The target is a Hint domain-containing protein from Rotaria, and the sequence used here may be only one of its domains. The site combines largely hydrophobic strand residues with neighbouring loops and a few charged side chains.

Target sequence: MTHFESKQTIKVTISSATGCFSSDTLVTLVNQQQIPIGKLQVGDELLSIDGNKVISTEMVMMLDQNQLSSAMFYTIVTESKHQVSLTSYHLIATINKDGDIIYIPAKDIKHNDTLRVVTNGQVYFSSVINVTLEVKDGYYAPLTMTGIRIHLFVIE

Starting binder, a 90-residue helical miniprotein: DFLKKAKFIFKQIYKRFEPKISEKNKKKFNEFAKAFKNLAKNAKSPEEFIKDLEKEVKKLPDDDEEMKKYKKVFKKMIDAFEYLLKKEKQ

The two are predicted to dock like this:
């Protein structure tokens, strides 16, 4: 039945990281440079969202990180092709039917939920078109002066 | 205002870690949170606050891996406070 090959090759350790971004997340600095989230240093100023405006926020500490562990991520894709991979309980900002910003866990994001994204320095609403649960290696939880619930979708 | 920023940072750390704390260490974590609030209330200067908070971090036990993790997080928090204070003075 099962091939001996699958039992010999690789041990995969899947950790239950909470409130984290996947390591392949890119963040945009105020100078428009995109860097991997794991390269953030104290004092880096990144782009974020406040209401309908792009703002800067300052990275002040890395609350959690592990480059070696795998974790389960919800990868959320919007119609504008922005995407982010978050652990189950990481809060993400959505816009409800009344236009209010509400924070819900990544595991609860649904098709057609409305997110804020940034394109060409401006904030747009973009609908969720796909949510996929997948294993990825490494996770990071940066804290900025706007919080651990980072609202920034990285623009590639 | 330094103390406002310090309280914000601590609140974020508390929110992230308090629900995850094992029952055996929850009391120790919350006693530290109480000490933080008391020091923030009574501090005469940011420098005194940081110095006294370092003493409280030193008091935390690190006899299991969970407490070692929290102690490391709070040491990083103090580094963040020192950075913010240094930036404020410029």
């Amino acid at each position: 039945m099962t091939h001996f090959e699958s039992k010999q090759t690789i041990k995969v350790t899947i950790s239950s990281a909470t409130g984290c971004f996947s390591s392949d997340t890119l963040v945009t600095l105020v100078n428009q440079q995109q860097i991997p989230i794991g390269k953030l240093q104290v004092g880096d100023e990144l782009l974020s969202i406040d209401g309908n405006k792009v703002i800067s926020t300052e990275m002040v500490m890395m609350l959690d990180q592990n480059q070696l562990s795998s974790a389960m991520f919800y990868t959320i894709v919007t119609e504008s092709k922005h995407q982010v991979s978050l652990t189950s309980y990481h809060l993400i900002a959505t816009i409800n039917k009344d236009g209010d910003i509400i924070y819900i866990p990544a595991k609860d994001i649904k098709h057609n939920d409305t997110l804020r994204v940034v394109t060409n320095g401006q904030v747009y609403f973009s609908s969720v078109i796909n949510v996929t649960l997948e294993v990825k290696d490494g996770y990071y939880a940066p804290l900025t002066m706007t919080g651990i619930r980072i609202h920034l979708f990285v623009i590639e | 205002d330094f103390l406002k920023k310090a309280k914000f940072i601590f609140k974020q750390i508390y929110k992230r870690f308090e629900p995850k704390i094992s029952e055996k260490n929850k009391k120790k974590f919350n006693e530290f949170a109480k000490a933080f609030k008391n020091l923030a209330k009574n501090a005469k200067s940011p420098e005194e606050f940081i110095k006294d908070l370092e003493k409280e971090v030193k008091k935390l036990p690190d006899d299991d891996e969970e407490m070692k993790k929290y102690k490391k997080v709070f040491k990083k928090m103090i580094d963040a406070f020192e950075y913010l204070l240094k930036k404020e003075k410029q």

The binder meets the target through helices 1 and 4, and each step modifies the best design so far. All structures and binding outcomes below are computed, not measured.

## Step 1: I9M, Q12L and M77Y

In helix 1, I9 packs against target V60, L143 and M145, and Q12 against L143. In helix 4, M77 touches target M61. The predicted consequence of I9M, Q12L and M77Y is greatly weakened binding, and the starting design stays. The new side chains keep the same partners, but binder F8 loses target M145 and T146, and binder Y83 loses its hydrogen bond to target E58. Altered packing may displace these contacts, although no single substitution can be blamed.

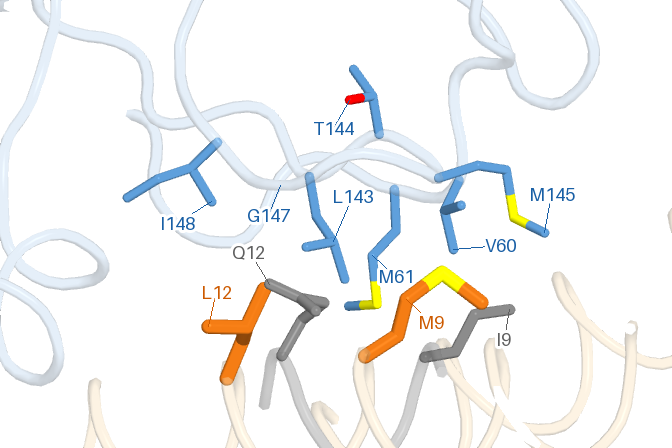
I9M and Q12L near target V60, L143 and M145, with old side chains in gray, new ones in orange and target residues in blue. Throughout, dashed lines are the polar contacts of just the one model drawn; some don't hold up in repeat predictions, and the text doesn't count them.

## Step 2: F8I and K69Q

F8, in helix 1, rests on target M145 and T146, while K69, in helix 4, only grazes target D64. The variant with F8I and K69Q is predicted to bind far worse and is set aside. No reliable bound arrangement emerges. Loss of the aromatic ring is the likelier cause, given how little contact K69 makes.

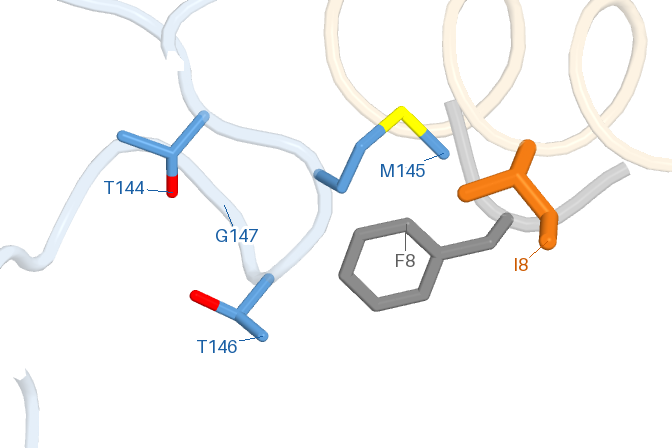
F8I beside target T144, M145, T146 and G147.

## Step 3: F8Q and M77S

F8Q and M77S put polar side chains in place of those touching target M145, T146 and M61. In the model, this pair strongly disfavors binding and is dropped. The binder again cannot be placed with confidence, plausibly because both helices lose hydrophobic contact at once.

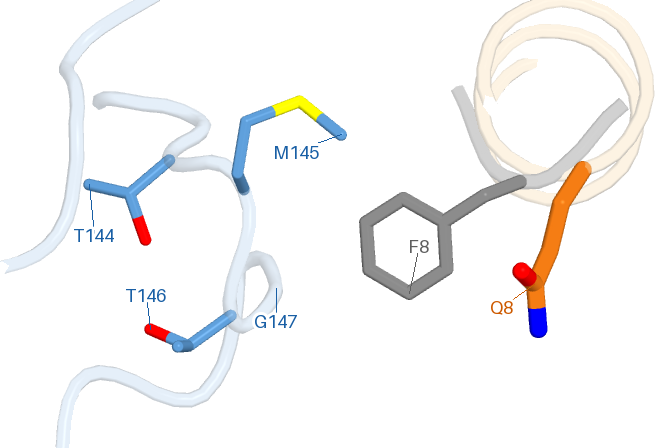
F8Q near target M145 and T146, with the variant laid onto the earlier design's pose.

## Step 4: M77Q

M77Q alone changes the side chain lying against target M61. Predicted binding goes down, so M77 stays. Q77 finds no lasting partner, the binder shifts, and its F8 loses target T146. An amide of similar length apparently cannot replace methionine's packing here.

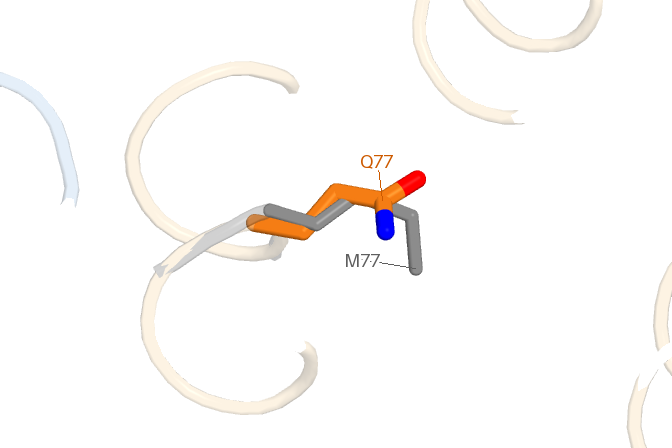
M77Q, with the old binder laid onto the new pose and no target residue close enough to draw.

## Step 5: I13V and K20S

In helix 1, I13 packs against target M61 and L63, and K20 brushes target T18. Introduced together, I13V and K20S improve the predicted affinity, giving a new best design so far. V13 keeps both partners, and S20 touches target T13. Binder R16 gains a hydrogen bond to target T18 and packing against D64, while binder F8 loses target T146. The smaller side chains may let R16 settle closer, but their contributions cannot be separated.

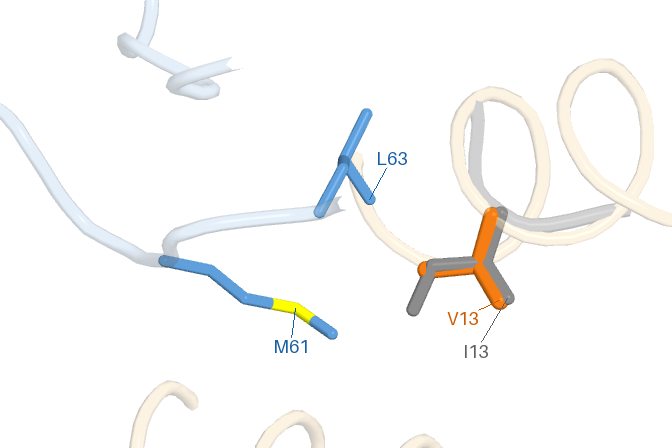
I13V beside target M61 and L63, with the old binder laid onto the new pose.

## Step 6: Q12N

Q12N shortens the amide side chain resting on target L143. The predicted consequence is roughly preserved binding, and the substitution is not adopted at this step. N12 still reaches L143, which may explain the tolerance, although binder V13 loses target L63.

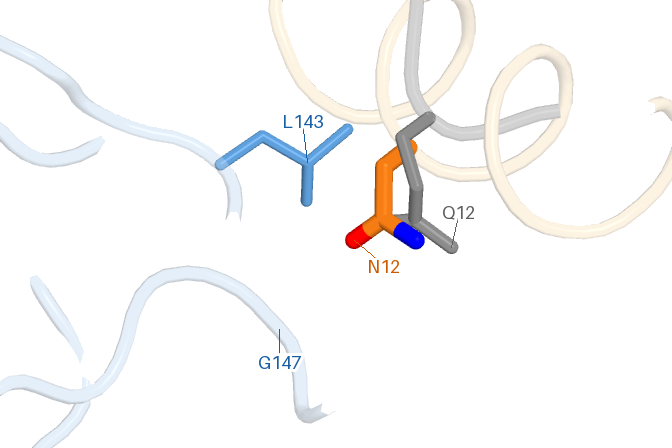
Q12N near target L143 and G147.

## Step 7: S22L and Y83W

S22 lies in a binder loop without steady target contact. Y83, in helix 4, covers target V42, G43 and E58 and hydrogen-bonds to E58. With S22L and Y83W, the binder is predicted to bind about as well, and neither is kept. L22 remains unengaged, while W83 retains the packing without the hydrogen bond. The ring therefore seems to matter more than the hydroxyl.

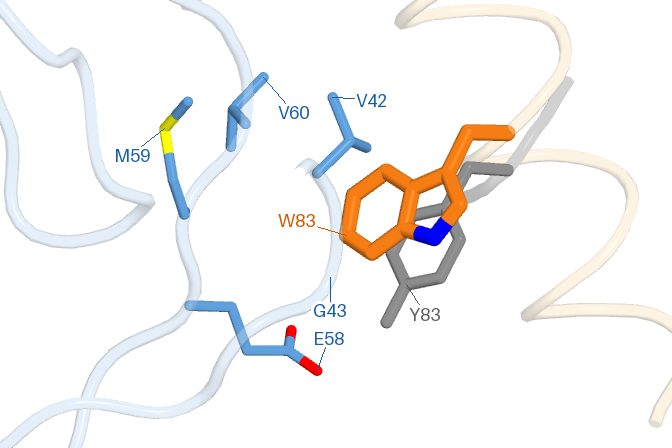
Y83W beside target V42, G43 and E58.

## Step 8: K5R and Y83N

K5R changes a helix 1 residue lying against target M145, and Y83N removes the ring covering target V42, G43 and E58. The combination disfavors binding in the model and is discarded. R5 keeps its contact, but N83 only skims V42, so lost coverage at position 83 is the probable cause.

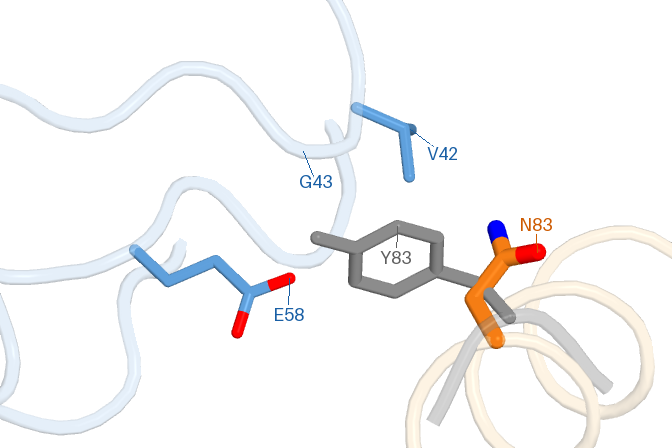
Y83N near target V42, G43 and E58.

## Step 9: F8Y

F8Y adds a hydroxyl to the ring resting on target M145. Predicted binding stays about level, and F8 is retained. Y8 keeps the packing and hydrogen-bonds to the target backbone at T144 and G147. These bonds may only repay the cost of taking the polar groups out of water.

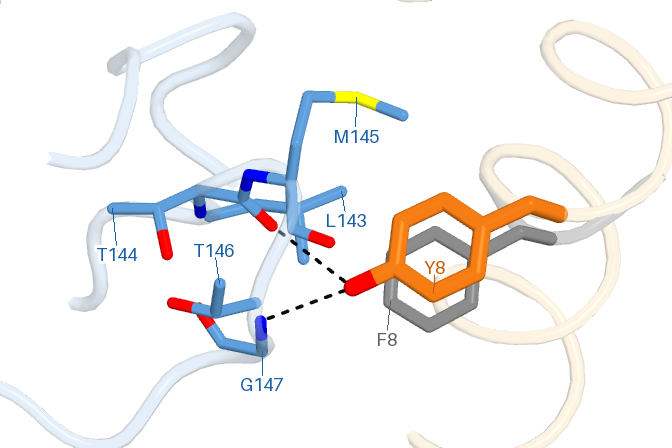
F8Y beside target T144, M145 and G147.

## Step 10: M77I and Y83N

M77I places a branched side chain where methionine touches target M61, and Y83N again removes the ring from target V42, G43 and E58. The predicted affinity is compromised, and both are rejected. I77 still reaches M61, but N83 makes only glancing contact with V42 and E58. The binder shifts, and its I9 loses target L143. As in step 8, the missing ring is a likely contributor.

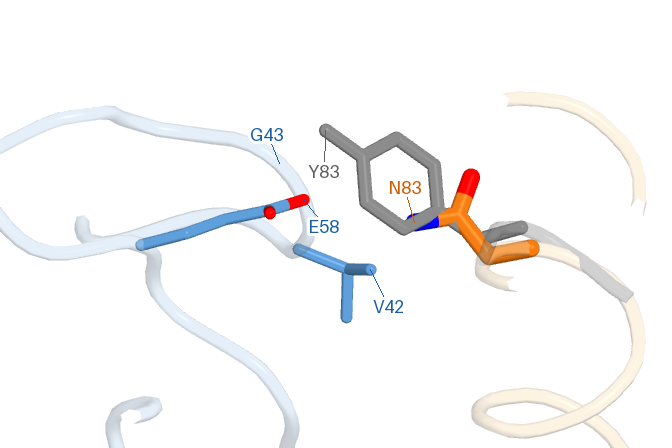
Y83N, here paired with M77I, near target V42, G43 and E58.

## Step 11: Q12N, V13I and R16Y

Q12 touches target L143, and V13 touches target M61 and L63. R16, also in helix 1, packs against target T18, L63 and D64, hydrogen-bonds to T18 and G19, and forms a salt bridge with D64. The predicted consequence of Q12N, V13I and R16Y is strengthened binding, and all three are carried forward.

N12 and I13 keep their partners. Y16 gives up the salt bridge but packs against target T18, L63, D64 and A141 and hydrogen-bonds to the G19 backbone. Binder F8 also regains target T146. Because Q12N alone was neutral and V13I restores the starting residue, the tyrosine's broad packing is the likeliest explanation, though R16Y is never tested alone.

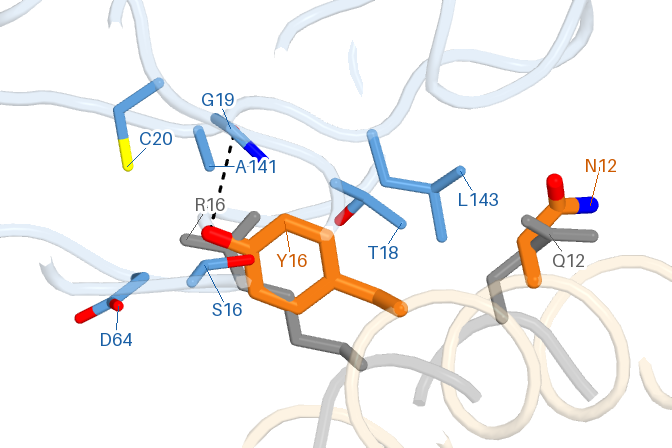
R16Y and Q12N among target T18, G19, D64, A141 and L143.

## Step 12: F8M, Y16F and M77H

F8 now covers target M145, T146 and G147, Y16 holds the contacts just described, and M77 only grazes target M61. The variant with F8M, Y16F and M77H is predicted to bind much worse and is not kept. It has no dependable bound position. Losing the ring at position 8 and the hydroxyl at 16 could both matter, and a contribution from H77 cannot be excluded.

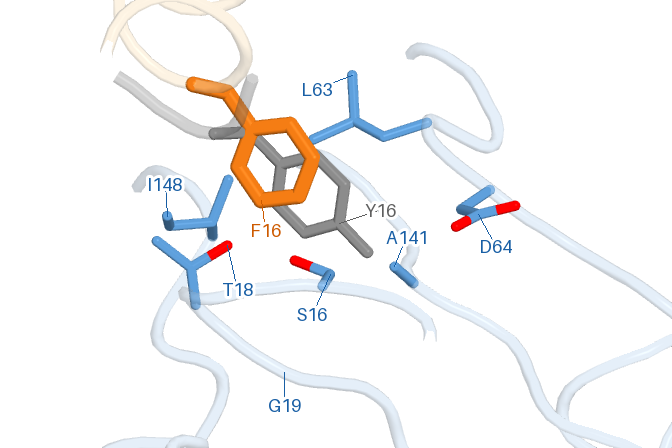
Y16F near target T18, G19, L63 and D64, with the variant laid onto the earlier design's pose.

## Step 13: F8T and M77S

F8T and M77S shrink the side chains covering target M145 through G147 and grazing target M61. The pair disfavors predicted binding and is dropped. T8 holds only M145, and S77 touches M61. New contacts, including a salt bridge from binder K69 to target D64, apparently do not make up for the smaller side chains.

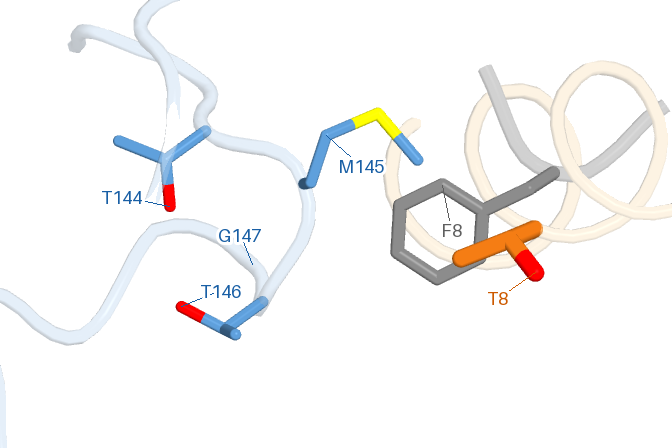
F8T beside target M145, T146 and G147.

## Step 14: L84Q

L84, in helix 4, has no consistent contact with the target. With L84Q, predicted binding goes up, and this variant becomes the best design so far. Q84 hydrogen-bonds to target E58 and packs against M145, while binder Y83 loses its own bond to E58. Glutamine probably suits this spot because its amide can pair with the carboxylate while the rest of the side chain lies against methionine.

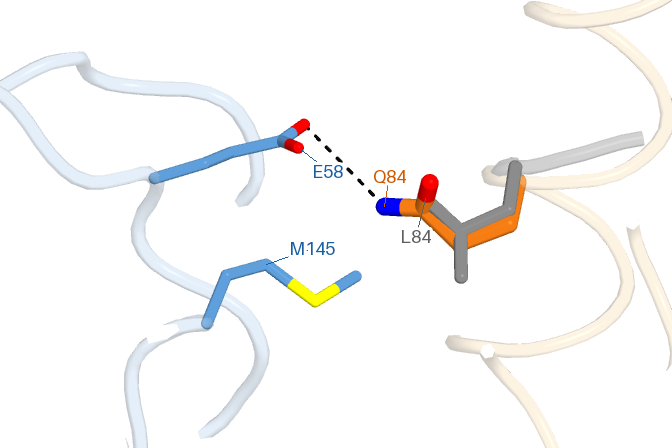
L84Q beside target E58 and M145.

## Step 15: I9L, F17K and A80D

I9 packs against target V60. F17, in helix 1, lightly touches target L63, and A80, in helix 4, lightly touches target V60. Introduced together, I9L, F17K and A80D severely compromise the predicted affinity and are rejected. The binder sits in a different pose, with L9 and K17 disengaged. D80 packs against target I148, hydrogen-bonds to its backbone and forms a salt bridge with target R149. Charges facing hydrophobic residues may make the earlier pose unfavorable, though I9L could also contribute.

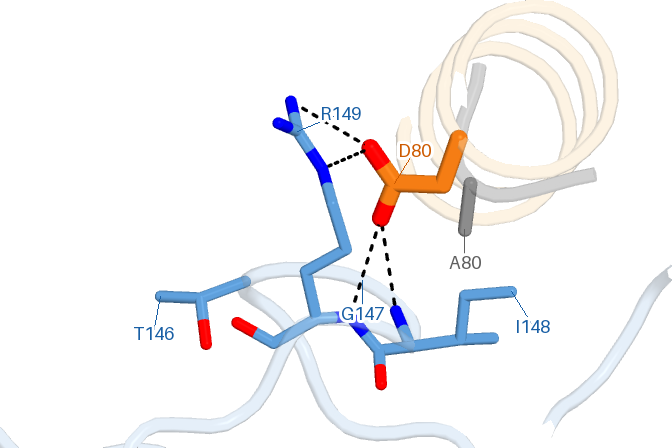
A80D near target I148 and R149, with the old binder laid onto the new pose.

## The final design and the target's preferences

The best design overall comes from step 14 and differs from the start by Q12N, R16Y, K20S and L84Q. It is predicted to bind far better than the starting design, with a confidently modelled interface.

Final sequence: DFLKKAKFIFKNIYKYFEPSISEKNKKKFNEFAKAFKNLAKNAKSPEEFIKDLEKEVKKLPDDDEEMKKYKKVFKKMIDAFEYQLKKEKQ

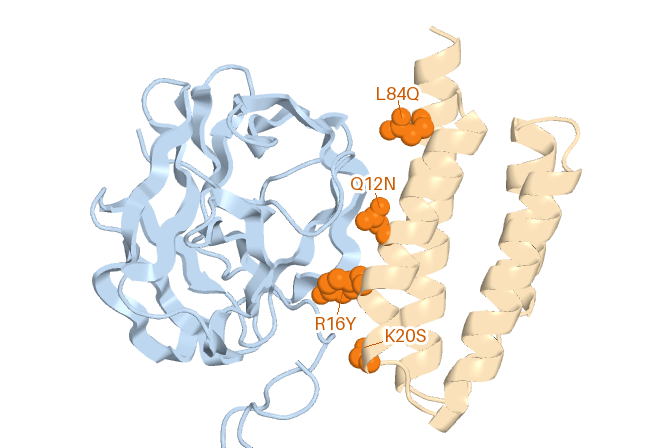
The final complex, with the target in pale blue, the binder in pale orange and side chains that differ from the start as orange spheres.

In helix 1, the predictions favor an aromatic ring at position 8 over target M145 through G147, with isoleucines at 9 and 13 against target V60 and M61. Valine also serves at 13, and either glutamine or asparagine suits position 12 beside target L143. At 16 they favor tyrosine, which packs among target T18, L63, D64 and A141 while bonding to the G19 backbone.

In helix 4, they favor methionine over glutamine at 77, a large aromatic at 83 over target V42 and G43, and glutamine at 84. Target E58 is met by both the Q84 hydrogen bond and a salt bridge from binder K87.

The predictions argue against non-aromatic residues at 8, asparagine at 83, and charges at 17 and 80, although each was tested only alongside other substitutions. Added hydrogen bonds or salt bridges do not ensure a predicted gain, and the favored designs keep their hydrophobic packing alongside them.